# Substitutions in a minibinder against a Rothia PIN domain protein

The target is a PIN domain-containing protein from Rothia.

Target sequence (possibly one domain of the protein): MARDEEVTDDAALETIRTRILSNSERIAGFKVKPIDDFPDINDLHLHAAAEFGDIDFLVTNDKKLITYASTEVAKDIQTYDTCNANDFLMLLTEYAPFNLLAEAYLFQEAYFYEKGKFYEEGKSLNLIDMLKEDAEDFARYLRTVVINSPQFDDYERDFKARSSSN

Starting binder sequence: RMRLFDRIRELLSNAADDDDDDDAEEDIAEALAIIRDLIDRVFNWLFGWDPEDAEERRRRRRRRRR

Backbone model:
Amino acid sequence: MARDEEVTDDAALETIRTRILSNSERIAGFKVKPIDDFPDINDLHLHAAAEFGDIDFLVTNDKKLITYASTEVAKDIQTYDTCNANDFLMLLTEYAPFNLLAEAYLFQEAYFYEKGKFYEEGKSLNLIDMLKEDAEDFARYLRTVVINSPQFDDYERDFKARSSSN
Amino acid sequence: RMRLFDRIRELLSNAADDDDDDDAEEDIAEALAIIRDLIDRVFNWLFGWDPEDAEERRRRRRRRRR
Repeated sequence: MARDEEVTDDAALETIRTRILSNSERIAGFKVKPIDDFPDINDLHLHAAAEFGDIDFLVTNDKKLITYASTEVAKDIQTYDTCNANDFLMLLTEYAPFNLLAEAYLFQEAYFYEKGKFYEEGKSLNLIDMLKEDAEDFARYLRTVVINSPQFDDYERDFKARSSSN
Repeated sequence: RMRLFDRIRELLSNAADDDDDDDAEEDIAEALAIIRDLIDRVFNWLFGWDPEDAEERRRRRRRRRR
């Protein structure tokens, strides 16, 4: 344990490195590396990771990073785009058909309930309500275009039947 | 230089040219796989989910059917 970098909080630094490594498996030219909310406010580490990975998008909810990325100075320095999760997901909806979004939602919802997170605080939480905090426009899009569509109940039934077979 | 969304648009454009239905299906499938993977990664990041747990969960669901 004595070979760590100079840090004031080894546990926090290991968590950051572990999340980056876990979330940055195999980056190809078509993949993005989502970045969790770091306790460290040093933008240089995020920039260095993004440049090292040759990523196309840095997805972050850090308003300071997003604001910086829109400046003329950052456009000369950064080779990648920066946006929040909501805006990135909304861009994806431009190419995502109903079936893809419905299956992605249902898979994530099933995983959410399997992890047991919906029972905290003594009431049921649903995935749309969770998304509203970080991706409000995308949550609205899913509810309006996918969940409320007349096709969804049939698709959900078929999804649950396939998931039992998998 | 190909950026993420330029690649998605290229695949969908190639499918629209439709020289062969099988080639068009392959290009569409590749574009949709990229989009689906990106959505899943953002969800995992937003909620702190481990992608390996999701894969293990799918394996356990298959076992329960037996």

All structures and binding outcomes here are computed predictions, not measurements.

## Variant 1

How does the binder fare with L46N in helix 2 and R57I in helix 3?

Result: The variant scores below the starting design, which remains the running best. Leu46 rests against target Ala85 and Asp134, whereas Asn46 only grazes them. Ile57 loses arginine's contacts with target Phe107 and Tyr111 and its salt bridge to Glu114, and the binder shifts. Either substitution could be responsible.

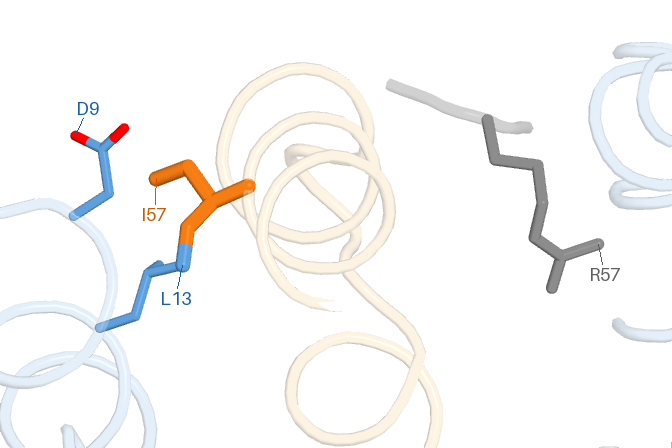
R57I near target Asp9 and Leu13, with the old binder overlaid on the new pose, the old side chain gray, the new one orange and target residues blue. Throughout, dashed lines are the polar contacts of just the one model drawn; a bond that most other predictions lack is treated as absent in the text.

## Variant 2

What happens when helix 2 takes L32Y and I39A?

Result: The modelled interface deteriorates, and both are dropped. Tyr32 keeps leucine's contacts with target Pro97 and Leu100, but Ala39 hardly reaches target Leu89, against which Ile39 sits. The small alanine may leave a hydrophobic gap, though its effect is not isolated.

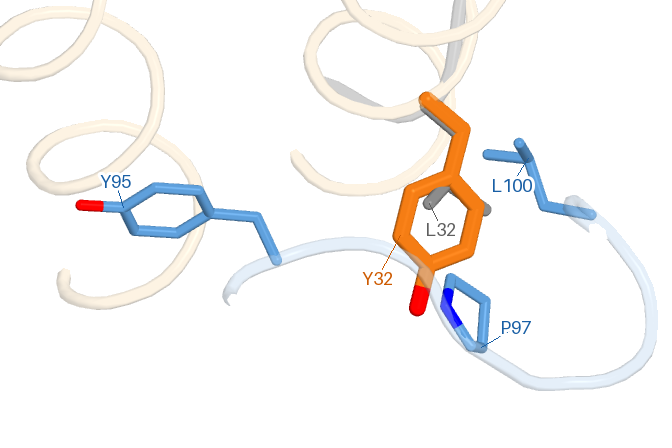
L32Y beside target Tyr95, Pro97 and Leu100.

## Variant 3

What comes of F43L in helix 2 with R62V in helix 3?

Result: The variant scores about level with the running best and is not kept. Leu43 still meets target Gln108 but lacks phenylalanine's reach to Leu127, Leu131 and Phe138, so those hydrophobic contacts appear dispensable here. Neither residue at binder position 62 steadily touches the target.

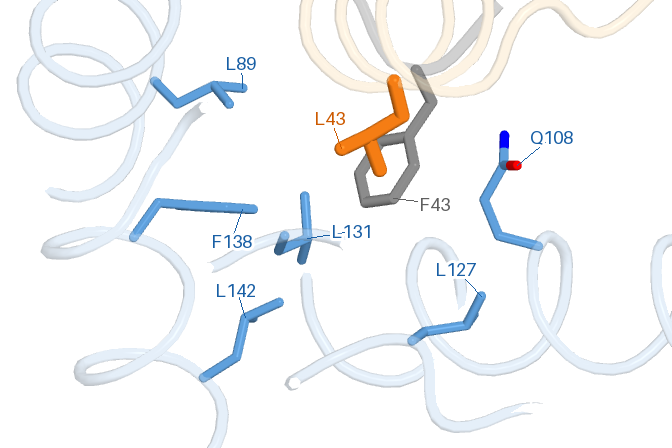
F43L among target Gln108, Leu127, Leu131 and Phe138.

## Variant 4

How do E52D and R61E, both in helix 3, affect the design?

Result: The calculation shows no real preference, and the running best stands. Binder position 52 has no stable contact before or after, and Glu61 gives up only arginine's glancing contact with target Ala110 and Ser163. There seems little to lose in this pose.

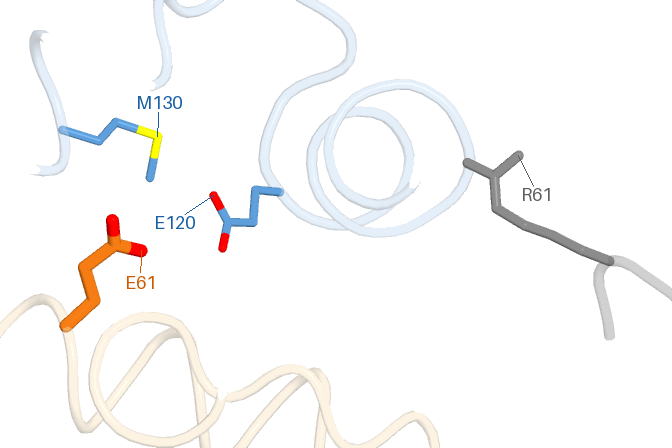
R61E with target Glu120 and Met130, the old binder overlaid on the new pose.

## Variant 5

What does R58A do in helix 3?

Result: The modelled interface holds about steady, and Arg58 stays. Alanine loses the contact with target Phe107, while in the shifted pose binder Trp45 picks up target Asn61. The long arginine side chain appears inessential.

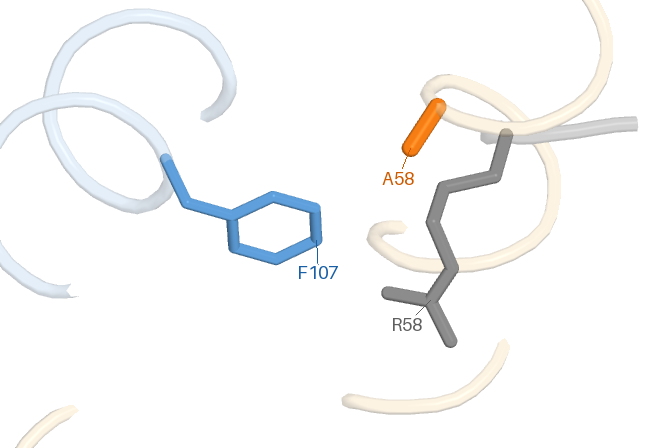
R58A beside target Phe107.

## Variant 6

How does R1Q, at the binder's N-terminus, compare?

Result: It roughly ties the running best and is set aside. Arg1 only brushes target Asp56 and Thr79, and Gln1 is similarly loose beside target Thr79 and Tyr80. With no salt bridge in this pose, the charge probably contributes little.

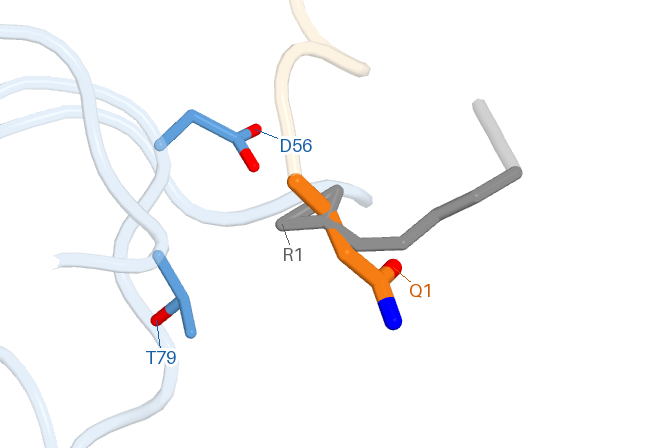
R1Q near target Asp56 and Thr79, the old binder overlaid on the new pose.

## Variant 7

What follows from D53F and R57K in helix 3?

Result: The pair is neither favored nor disfavored, and is not carried forward. The salt bridges from binder Asp53 to target Lys115 and from binder Arg57 to target Glu114 vanish, and neither new residue holds a contact. Gains elsewhere, including binder Trp49 against target Lys115, may compensate.

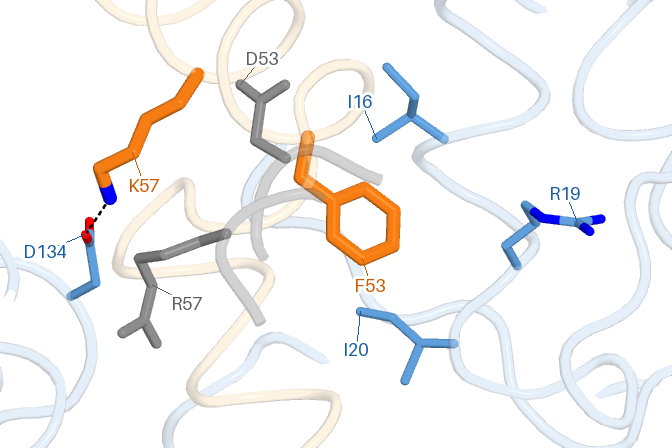
R57K and D53F with target Ile16, Arg19, Ile20 and Asp134, the old binder overlaid on the new pose.

## Variant 8

What is the effect of exchanging aromatic rings in helix 2 with W45Y?

Result: Predicted binding is about the same, so Trp45 remains. Tryptophan spans target Pro34, Ile35, Asp36, Val59 and Thr60, hydrogen-bonding to Asp36. The smaller tyrosine keeps Thr60 and hydrogen-bonds to the backbone of target Asn61, perhaps an even trade.

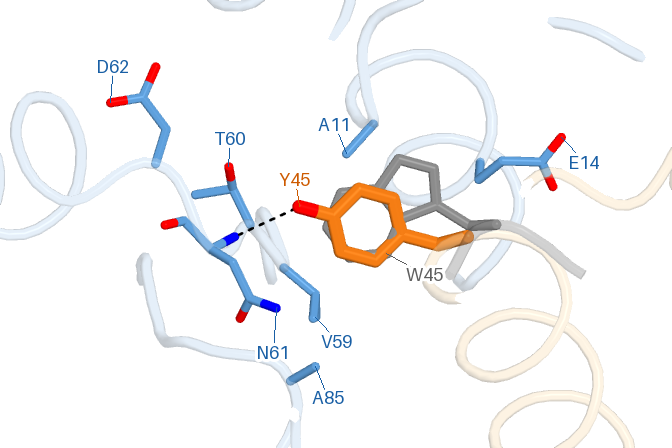
W45Y near target Val59, Thr60 and Asn61.

## Variant 9

How does the design respond to R3Y in helix 1 and R36L in helix 2?

Result: The calculation disfavors the pair, and both are discarded. Binder position 3 only skims target Asp56 either way. Leu36 retains arginine's contacts with target Leu100 and Ala104 but loses Glu103. Each substitution removes a positive charge near an acidic target residue, a possible cause of the decline.

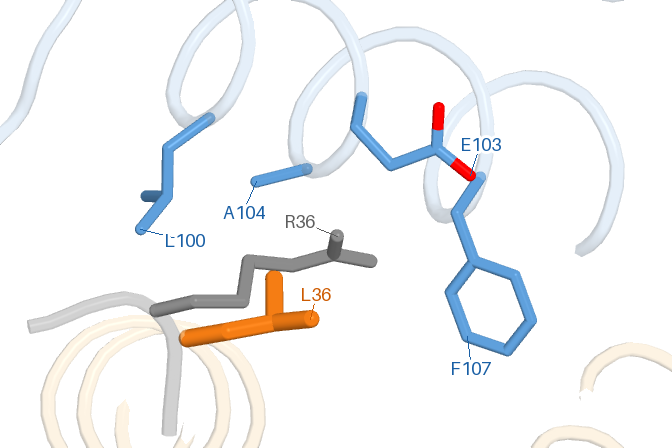
R36L beside target Leu100, Glu103, Ala104 and Phe107.

## Variant 10

What happens with F43L in helix 2 and A54Y in helix 3?

Result: The modelled interface improves, making this the running best. Ala54 touches only target Phe107, while Tyr54 lies against target Phe107, Gln108 and Tyr111 and hydrogen-bonds to Gln108. A ring bearing a hydroxyl plausibly suits this aromatic and polar patch.

Leu43 again keeps only target Gln108, and in the shifted pose binder Phe47 gains target Phe112. F43L makes little difference alongside R62V, but neither of the present substitutions is tried alone, so the credit belongs to the pair.

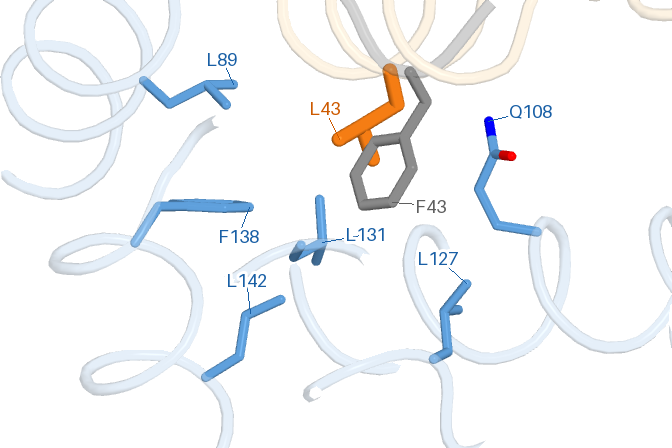
F43L with target Leu89, Gln108, Leu127, Leu131 and Phe138.

## Variant 11

How does I8F fare in helix 1?

Result: It scores below the running best, so Ile8 stays. Both side chains lean on target Tyr95, which leaves the decline unexplained locally. The larger ring may displace the binder: the pose shifts, and distant binder Arg61 loses its hydrogen bond to the backbone of target Phe159.

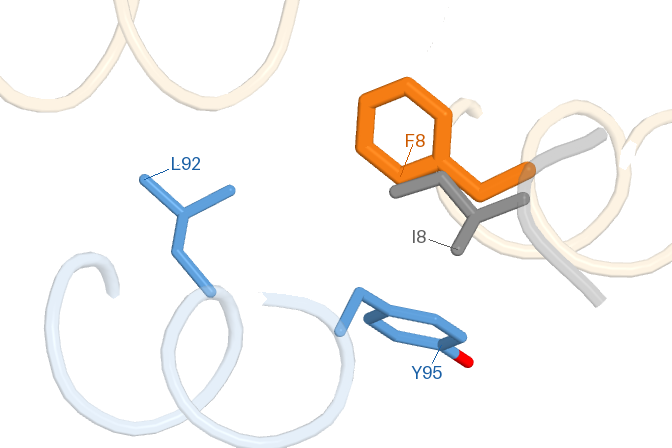
I8F beside target Leu92 and Tyr95.

## Variant 12

What does R61H do in helix 3?

Result: The calculation rates it about equal, and it is not adopted. In the running best, Arg61 forms a salt bridge with target Glu103 but sits near positively charged target Arg162. His61 hydrogen-bonds to target Glu103 and Ser163 and retains Phe107 and Phe159. Reduced repulsion may balance the lost salt bridge.

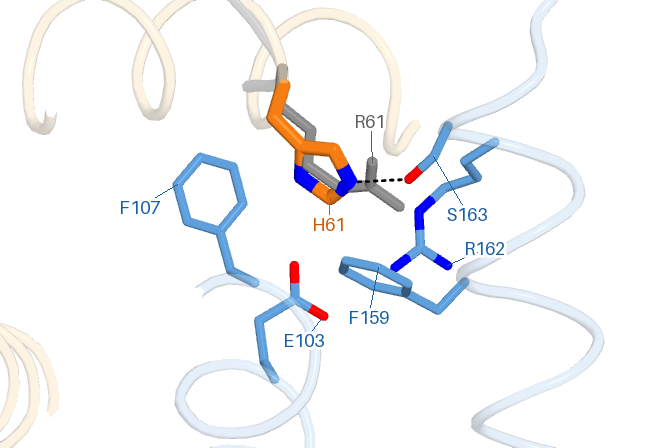
R61H among target Glu103, Phe107, Phe159, Arg162 and Ser163.

## Variant 13

What comes of L4I in helix 1?

Result: The variant is favored by the calculation and becomes the running best. Leu4 contacts target Phe88, whereas Ile4 settles against target Phe57 and hydrogen-bonds through its own backbone to target Asp56. Binder Met2 gives up its contact with that same Phe57. Since leucine and isoleucine are equal in size, branching closer to the backbone probably fits this site better.

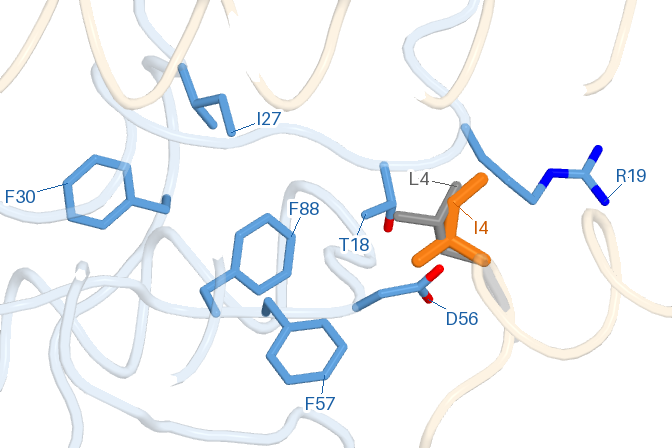
L4I near target Phe30, Asp56, Phe57 and Phe88.

## Variant 14

How do R1E at the N-terminus and L46F in helix 2 fare together?

Result: The modelled interface deteriorates sharply, and neither is kept. Arg1 by now has a salt bridge to target Asp54 and a hydrogen bond to the backbone of target Thr79, and Glu1 loses both. Phe46 adds target Leu131 to leucine's contacts, but binder Trp45, Phe47 and Trp49 each lose some packing. Charge reversal and crowding could both contribute.

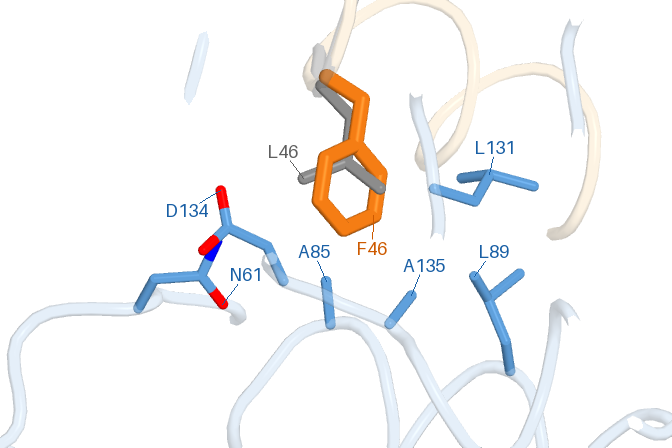
L46F among target Ala85, Leu131 and Asp134.

## Variant 15

What follows from I39P in helix 2 and D53E in helix 3?

Result: The pair scores far below the running best and is dropped. The binder cannot be placed reliably, so its new contacts are unknown. Before substitution, Ile39 nestles against target Leu89 and Leu92, and Asp53 bonds with target Tyr111 and Lys115. Proline lacks the backbone NH needed for helical hydrogen bonding and may disrupt helix 2, although a role for D53E cannot be excluded.

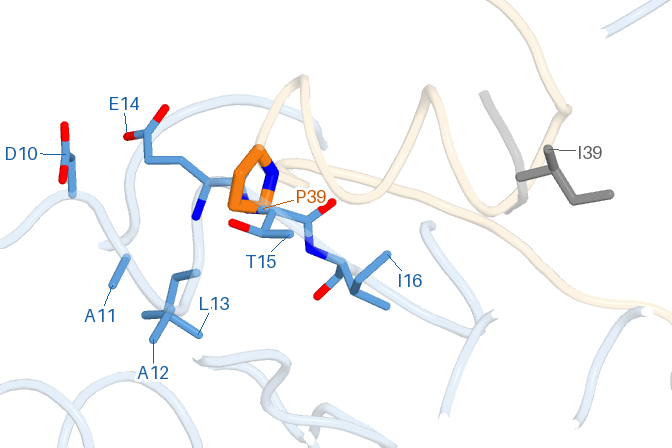
I39P with target residues Asp10 through Ile16, the variant overlaid on the earlier design's pose.

## Variant 16

What does L46Y do on its own in helix 2?

Result: The calculation strongly disfavors it, and Leu46 stays. Tyr46 keeps target Ala85 and Asp134 and adds Asn61. However, binder Phe47 loses target Gln108 and Phe112, and binder Trp49 trades packing against target Lys115 for Gln108. As in variant 14, a bulky ring here seems to unsettle its neighbors.

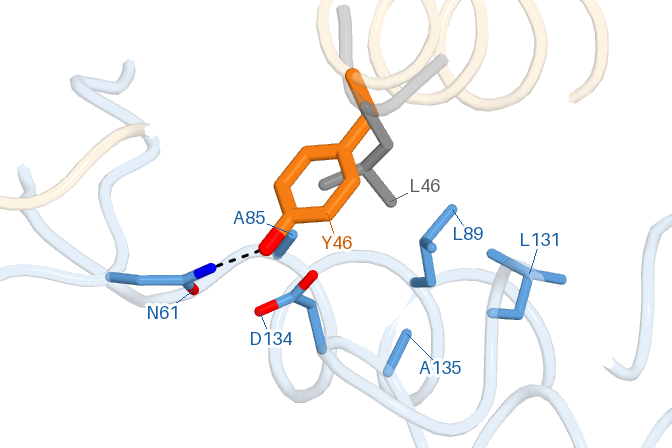
L46Y among target Asn61, Ala85 and Asp134.

## Variant 17

How does R61E fare alone in helix 3?

Result: It scores about even with the running best and is not retained. Glu61 still touches target Phe107 and hydrogen-bonds to Ser163, but loses Phe159 and the salt bridge to Glu103. Its like-charged neighbor is now target Glu103 instead of Arg162, so this mixed patch may have little preference for either charge.

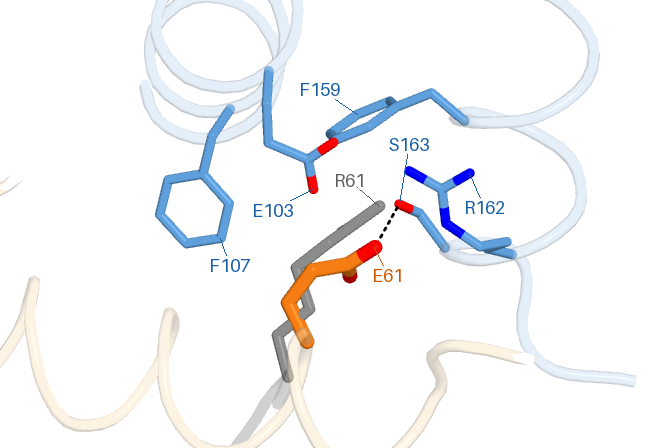
R61E among target Glu103, Phe107, Phe159, Arg162 and Ser163.

## The overall best design

Variant 13, carrying L4I, F43L and A54Y, scores far above the starting design, and its interface is predicted with confidence.

Final binder sequence: RMRIFDRIRELLSNAADDDDDDDAEEDIAEALAIIRDLIDRVLNWLFGWDPEDYEERRRRRRRRRR

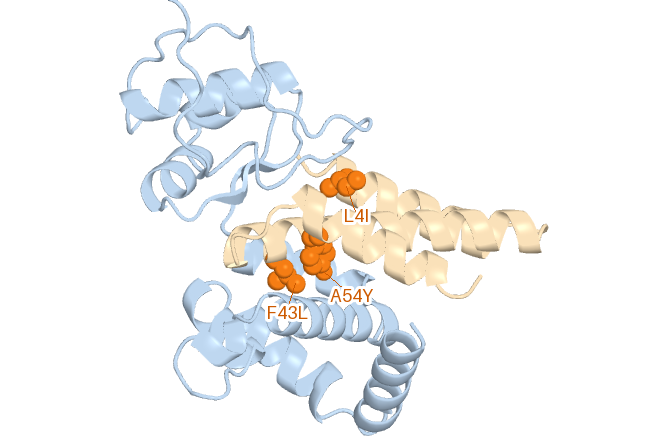
The final complex, with the target pale blue, the binder pale orange and the side chains changed from the start as orange spheres.

## What this target wants from a binder

The predictions favor a hydrophobic face with closely fitted side chains. In helix 1, binder Ile4, Phe5 and Ile8 cover a target surface that includes Phe57, Phe88 and Tyr95, with isoleucine preferred over leucine at position 4 and over phenylalanine at 8. In helix 2, binder Ile35, Leu38, Ile39, Val42 and Leu46 line the target's nonpolar residues from Ala85 to Leu100, though only positions 39 and 46 among these are varied.

Around target Phe107, Gln108, Tyr111 and Phe112, the favored design presents the aromatic binder residues Phe47, Trp49 and Tyr54, the last introduced together with Leu43. Binder position 45 accepts tryptophan or tyrosine, and the charged helix 3 positions 53, 57, 58 and 61 can each be replaced in some variant without apparent cost.

The calculations argue against tyrosine at binder position 46, where medium-sized, nonpolar leucine fares best. From paired substitutions only, they also caution against asparagine or phenylalanine there, alanine or proline at 39, glutamate at 1, and removing binder Arg3 and Arg36 from beside the target's acidic residues.